# Designing a minibinder for a cyanobacterial protein

The target is a putative restriction endonuclease domain-containing protein from Cyanobacteriota.

Target sequence: MVATKLSLADFLSLDTGPETRCEFVDGKIVEMPPENEENVVIGGYLVAQFLEILPFEQVRQGKTELIVAGRVRIPDFMVLSEELVTALDGRSRSTITEDMPAPLLVVEVVSPGKVNEDRDYRYKRSDYAVRGIPEYWIVDLAKAKVTVLMLVDGLYEDQESQGEAVLTSPQFRGLRLTVAKVFSPKS

Starting binder: MKFPKFYMTEKQKKIAEEIEKLYEELEKKGMKKYIALMEEAMENPYPTEQSLKNRLEIVKKALAR

Structure prediction before any mutation:
């Protein structure tokens, strides 16, 4: 209706409203659609796997907001550092602001289609690199692959994995995941 | 290549313009990955001062090599 653009501060002050998950993109509130069941299952599996090697406070599934380059995203999955957990402690809104440490890992499960693919493979890739997020995973069900992006000198270097390949993460060496297991965690 | 500056404060414009000058050096050196990263970033009409500072730092480090 009204095309008035909001500031980031305006968006962050709206937390007293509805409980619907919303992102903030280029001055506009973007209401998030209901989660795809497969995405929810993948996220839950990642939680279970990371809890084998990390305290529960460091593992976030789909709730904590991330401010990056003036946008507010809600990544499907994140791993936080101990310092970042401390920075969030006692806050009424679960929002990682630009003055806080970056999360250690962001995982996005990409929906098919060029718009969704551009968002995760191009636009978020760029924003997350500039935010200083050391590791970014793109889980692509449609293409049956996981891309692990490691931050090197301000740019992501990526490695694609498929099938029975083991996902390699220098930060999380205790992790024992295959791509096949991520896509079919009940088997 | 230039940032859209319509919504920027004067401080933000100064940082963006400094980045733009260093981008000319990236082009001269053929540093395509950094050019591509910044081209996609310049699609954002509402960057924060901190995100601009972070981008400036990245470009400065890339050119110092």
């Amino acid at each position: 209706m009204v095309a008035t653009k909001l500031s980031l501060a305006d968006f962050l002050s709206l937390d007293t409203g509805p409980e619907t998950r919303c992102e903030f993109v280029d001055g506009k509130i973007v209401e998030m659609p209901p989660e795809n069941e497969e995405n929810v299952v993948i996220g839950g599996y990642l939680v279970a796997q990371f809890l084998e090697i990390l305290p529960f406070e460091q593992v976030r599934q789909g709730k904590t907001e991330l401010i990056v380059a003036g946008r507010v995203r809600i990544p499907d999955f994140m791993v936080l550092s101990e310092e970042l957990v401390t920075a969030l402690d006692g806050r009424s809104r679960s929002t990682i602001t630009e003055d806080m440490p970056a999360p250690l890992l962001v995982v996005e499960v990409v929906s098919p289609g060029k718009v969704n693919e551009d968002r995760d493979y191009r636009y978020k890739r760029s924003d997350y690199a500039v935010r200083g997020i050391p590791e970014y995973w793109i889980v692509d069900l449609a293409k049956a692959k996981v891309t692990v992006l490691m931050l090197v000198d301000g740019l992501y270097e990526d490695q694609e994995s498929q099938g029975e390949a083991v996902l390699t993460s220098p930060q999380f060496r205790g992790l024992r995941l295959t791509v096949a297991k991520v896509f079919s965690p009940k088997s | 290549m230039k940032f859209p500056k319509f919504y920027m404060t004067e401080k933000q414009k100064k940082i963006a313009e400094e980045i733009e000058k260093l981008y000319e050096e990236l082009e001269k050196k053929g540093m395509k990955k950094y050019i591509a990263l910044m081209e996609e970033a310049m699609e954002n009409p509402y960057p924060t001062e901190q995100s601009l500072k972070n981008r400036l730092e990245i470009v400065k480090k890339a050119l110092a090599r």

All structures and outcomes here are computed predictions, and none has been checked by experiment.

## The binder's helical face

Problem: Trial 1 makes the mutation E40D in binder helix 2. What does a shorter acid do?

Solution: E40D is predicted to be highly beneficial and becomes the baseline. Aspartate keeps the salt bridge to target R122 but rests against target S126 instead of R122. The shorter chain may hold the charge pair with less flexibility.

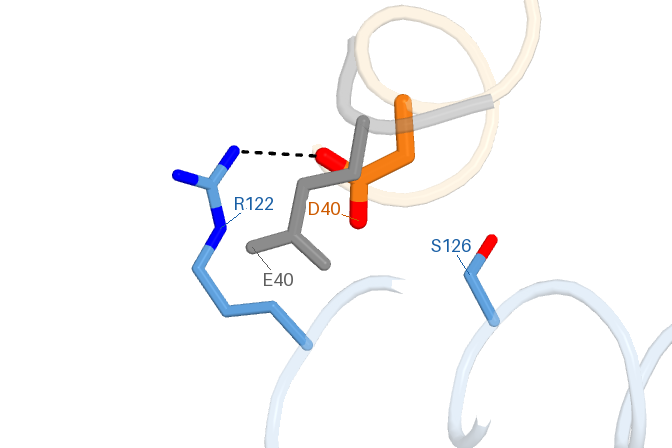
E40D beside target R122 and S126, with the old side chain gray, the new one orange and target residues blue. Each close-up shows one of several predicted models, with close polar atoms joined by dashes; the description keeps to bonds found in a majority of the models.

Problem: Trial 2 places Q50M in binder helix 3. Does trading an amide for a thioether matter?

Solution: The mutation is predicted to be neutral, so the baseline stands. Methionine touches target E98, as glutamine does, and also reaches D99. These acidic neighbors probably offer a nonpolar group little reward.

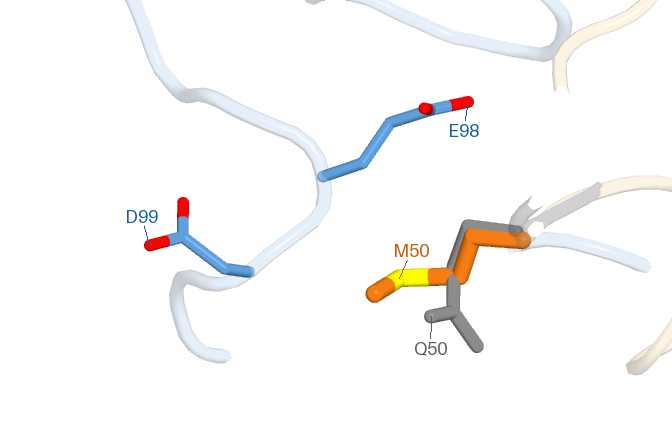
Q50M with target E98 and D99.

Problem: Trial 3 puts R55T in helix 3. How does a small, branched residue fare?

Solution: Predicted affinity is far lower, and the baseline keeps arginine. R55 forms a salt bridge with target D127 and lies against V130, whereas threonine holds neither and the binder shifts. It is probably too short to cover this part of the target helix.

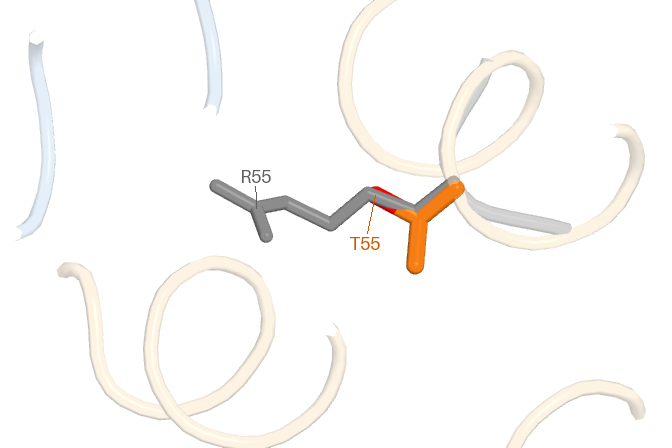
R55T, with the old binder laid onto the new pose.

## The connecting loop and helix 3

Problem: Trial 4 introduces Y46E in the loop between binder helices 2 and 3. What follows when an acid replaces a ring?

Solution: Y46E is predicted to be very damaging and is dropped. Tyrosine's packing against target K5 and D26 gives way to a backbone hydrogen bond with R71. The binder moves, and its Y34 loses a hydrogen bond to the backbone of target D153. Lost packing and repulsion from D26 are plausible causes.

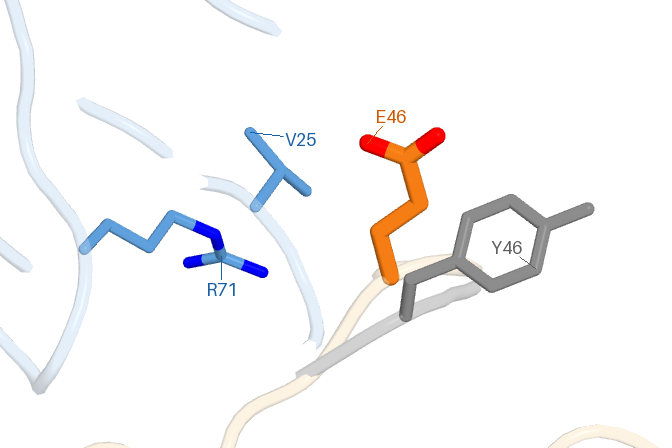
Y46E near target V25 and R71, with the old binder laid onto the new pose.

Problem: Trial 5 makes N54Y in helix 3. What does the added bulk do?

Solution: This variant is expected to be a much weaker binder, so asparagine stays. N54 hydrogen-bonds to the backbone of target V130, and tyrosine may be too large to do so. Its own contacts are unknown because the variant cannot be placed reliably.

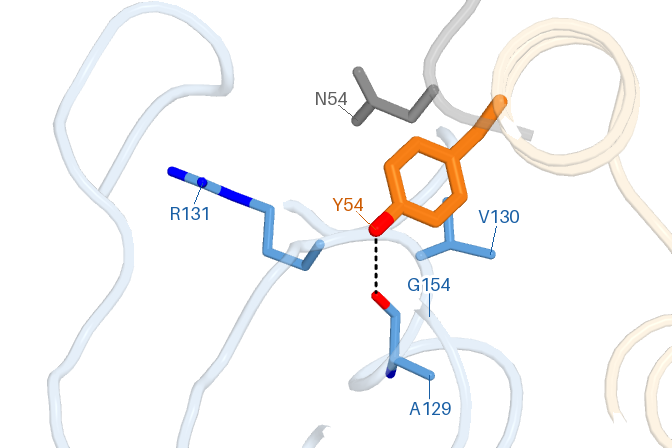
N54Y with target A129, V130, R131 and G154.

Problem: Trial 6 tries Q50F in the same helix. How does an aromatic ring compare with glutamine?

Solution: Q50F is predicted to be tolerated, without displacing the baseline. Phenylalanine also leans on target E98, while binder R55 gains a hydrogen bond to target S126. Position 50 appears permissive.

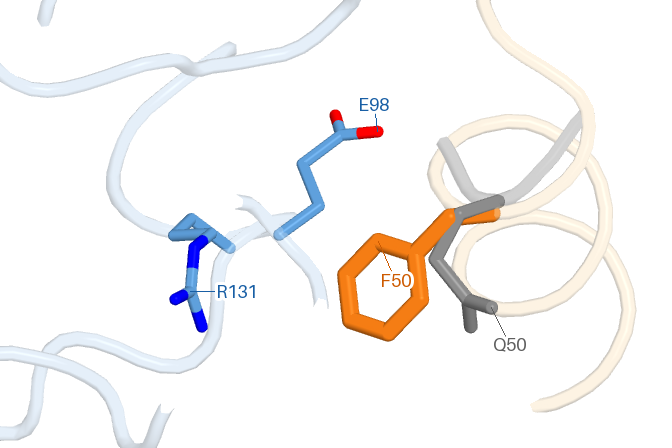
Q50F near target E98 and R131.

Problem: Trial 7 pairs K33Y in helix 2 with Y46F in the loop. What is their joint effect?

Solution: Together they are predicted to be neutral, and neither is kept. Y33 meets target L155 just as lysine does, and F46 preserves the contacts with target K5 and D26. The hydroxyl of Y46 therefore seems dispensable.

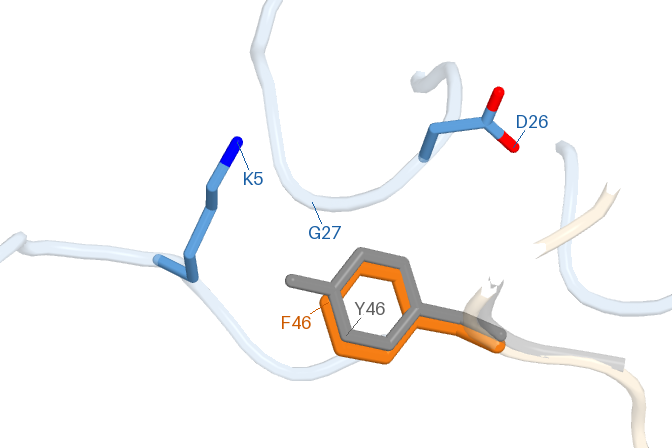
Y46F with target K5, D26 and G27.

Problem: Trial 8 brings I58T to helix 3. What comes of a smaller, more polar side chain?

Solution: Predicted affinity is lower, so isoleucine remains. I58 covers target V130 and G154, while threonine only grazes G154. A new hydrogen bond from binder R55 to target S126 apparently cannot repay the lost nonpolar contact.

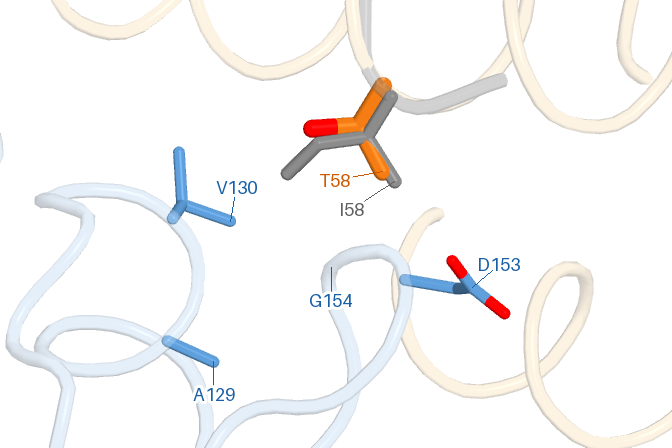
I58T with target A129, V130, D153 and G154.

## Helix 2 and the connecting loop

Problem: Trial 9 combines L37F in helix 2 with N44W in the loop. How do these aromatics fare?

Solution: The pair is predicted to be very harmful and is set aside. In the baseline, L37 nestles among target S126, V130 and L155, while N44 touches target R71 and hydrogen-bonds to the A69 backbone. The variant has no dependable modelled placement. Crowding is plausible, but neither mutation can be blamed alone.

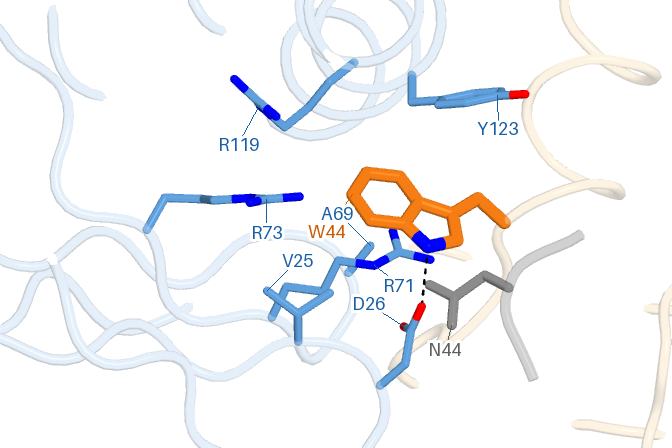
N44W amid target residues including A69, R71 and Y123.

Problem: Trial 10 makes T48L in the loop. What happens when this position turns nonpolar?

Solution: T48L is predicted to be strongly deleterious, and threonine stays. T48 sits against target E98 and hydrogen-bonds to it, which a leucine side chain cannot do. That loss or the extra bulk may be responsible, though the variant's binding geometry is uncertain.

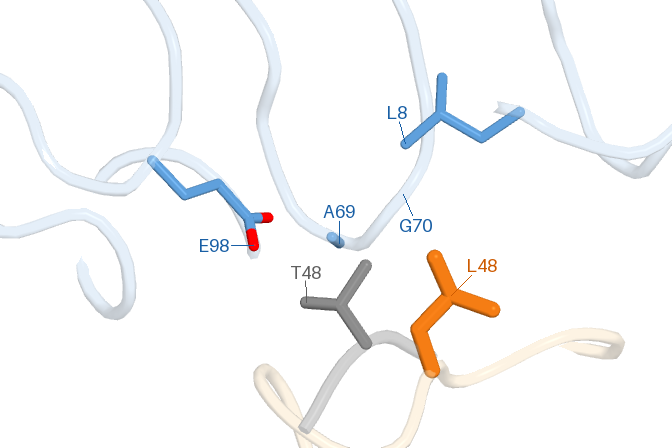
T48L with target L8, A69, G70 and E98.

Problem: Trial 11 joins M38V in helix 2 to Y46L in the loop. What do these smaller residues do?

Solution: The combination is predicted to be advantageous, and both enter the baseline. Position 38 has no lasting target contact before or after. L46 keeps tyrosine's contact with target D26 but loses K5. The contacts do not explain the gain, and neither mutation is tested alone.

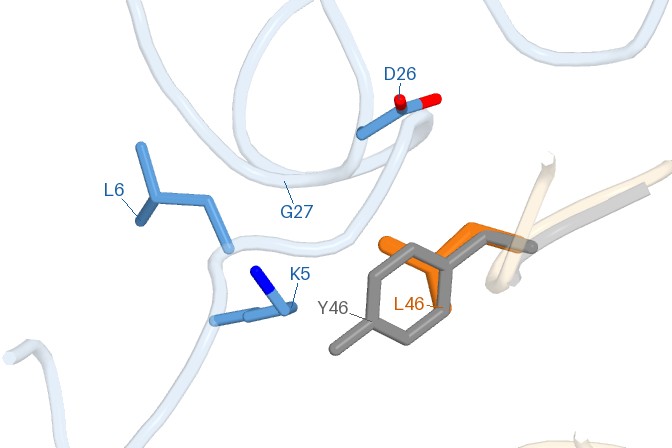
Y46L with target K5, L6, D26 and G27.

Problem: Trial 12 introduces L37E in helix 2 and N44D in the loop. How does the interface respond to added acids?

Solution: Predicted affinity is much lower, and both are discarded. E37 keeps target L155 and hydrogen-bonds to S126, but loses V130. D44 forms a salt bridge with target R71 and touches Y123, giving up the A69 backbone bond. The binder shifts, and its Y34 and D40 lose hydrogen bonds to target D153 and S126, respectively. The new polar contacts seem not to compensate for the disturbed fit.

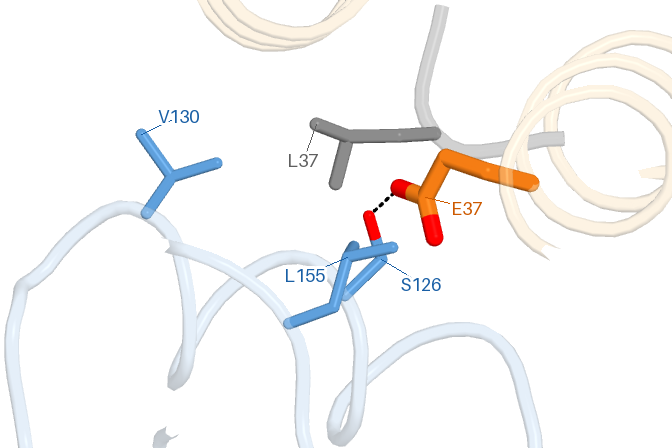
L37E with target S126, V130 and L155.

## Helix 3 and the chain termini

Problem: Trial 13 places R55L in helix 3. How does leucine compare with arginine?

Solution: R55L is predicted to be helpful and joins the baseline. The salt bridge to target D127 disappears, but leucine still lies against V130. Binder N54 now also presses on V130, and binder Q50 on target E98. Alongside R55T, this suggests that covering V130 matters more than charge.

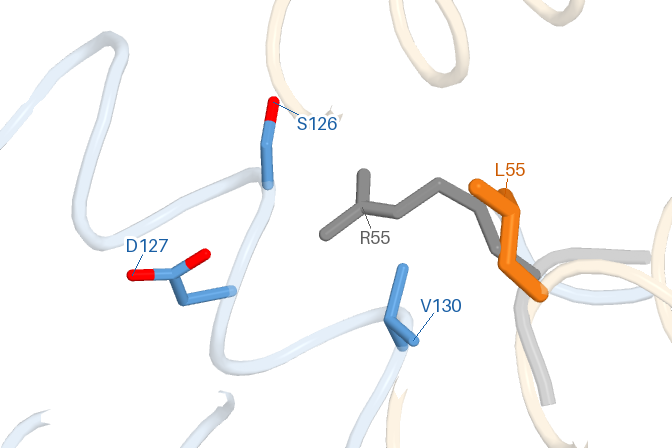
R55L with target S126, D127 and V130.

Problem: Trial 14 makes Y7I in the binder's N-terminal loop. Does this ring matter?

Solution: The mutation is predicted to be harmless but brings no gain, so the baseline holds. Tyrosine touches target K5, while isoleucine makes no persistent contact, suggesting that this interaction contributes little.

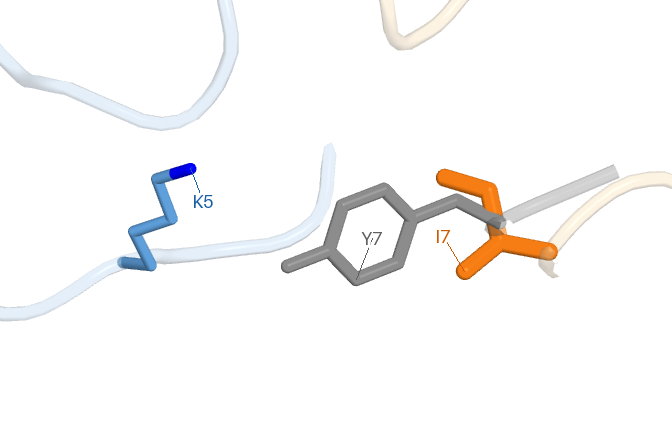
Y7I with target K5.

Problem: Trial 15 combines S51Y in helix 3 with R65S at the binder's C terminus. What is the net effect?

Solution: Predicted affinity is about the same, and neither is adopted. Y51 keeps serine's contact with target A69 and adds V130, while S65 loses arginine's packing and salt bridge with target D153. The effects may cancel, or each may be small.

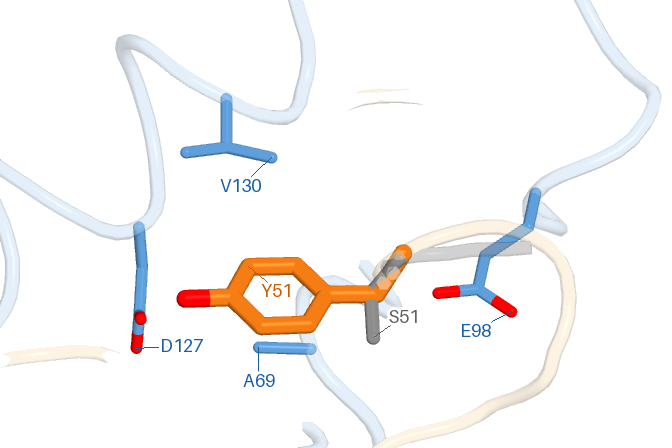
S51Y with target A69, E98, D127 and V130.

## The whole interface

The best design, from trial 13, carries E40D, M38V, Y46L and R55L and is expected to be a far stronger binder than the start.

Final binder: MKFPKFYMTEKQKKIAEEIEKLYEELEKKGMKKYIALVEDAMENPLPTEQSLKNLLEIVKKALAR

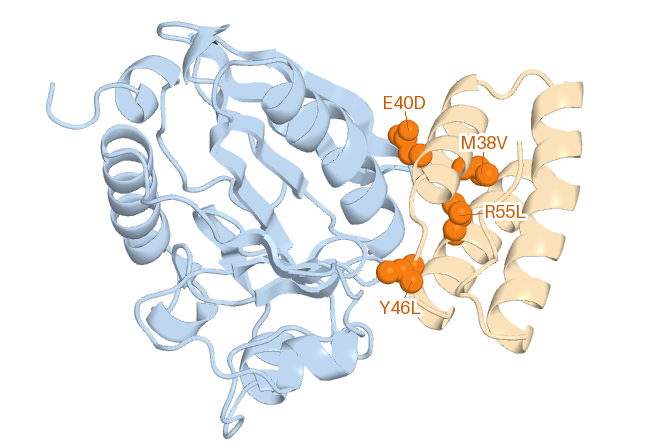
The final complex, with the target pale blue, the binder pale orange and side chains that differ from the start as orange spheres.

The predictions favor aliphatic cover over target V130, G154 and L155, supplied by binder L37, L55 and I58. Around it they favor compact polar residues: binder D40 paired with target R122, T48 bonded to target E98, and N54 and probably N44 bonded to the target backbone. Binder position 46 suits an uncharged, hydrophobic side chain beside target D26, while positions 7 and 50 allow some variety.

They disfavor threonine at binder position 55 or 58, glutamate at 46, leucine at 48, tyrosine at 54, and paired aromatics or acids at 37 and 44.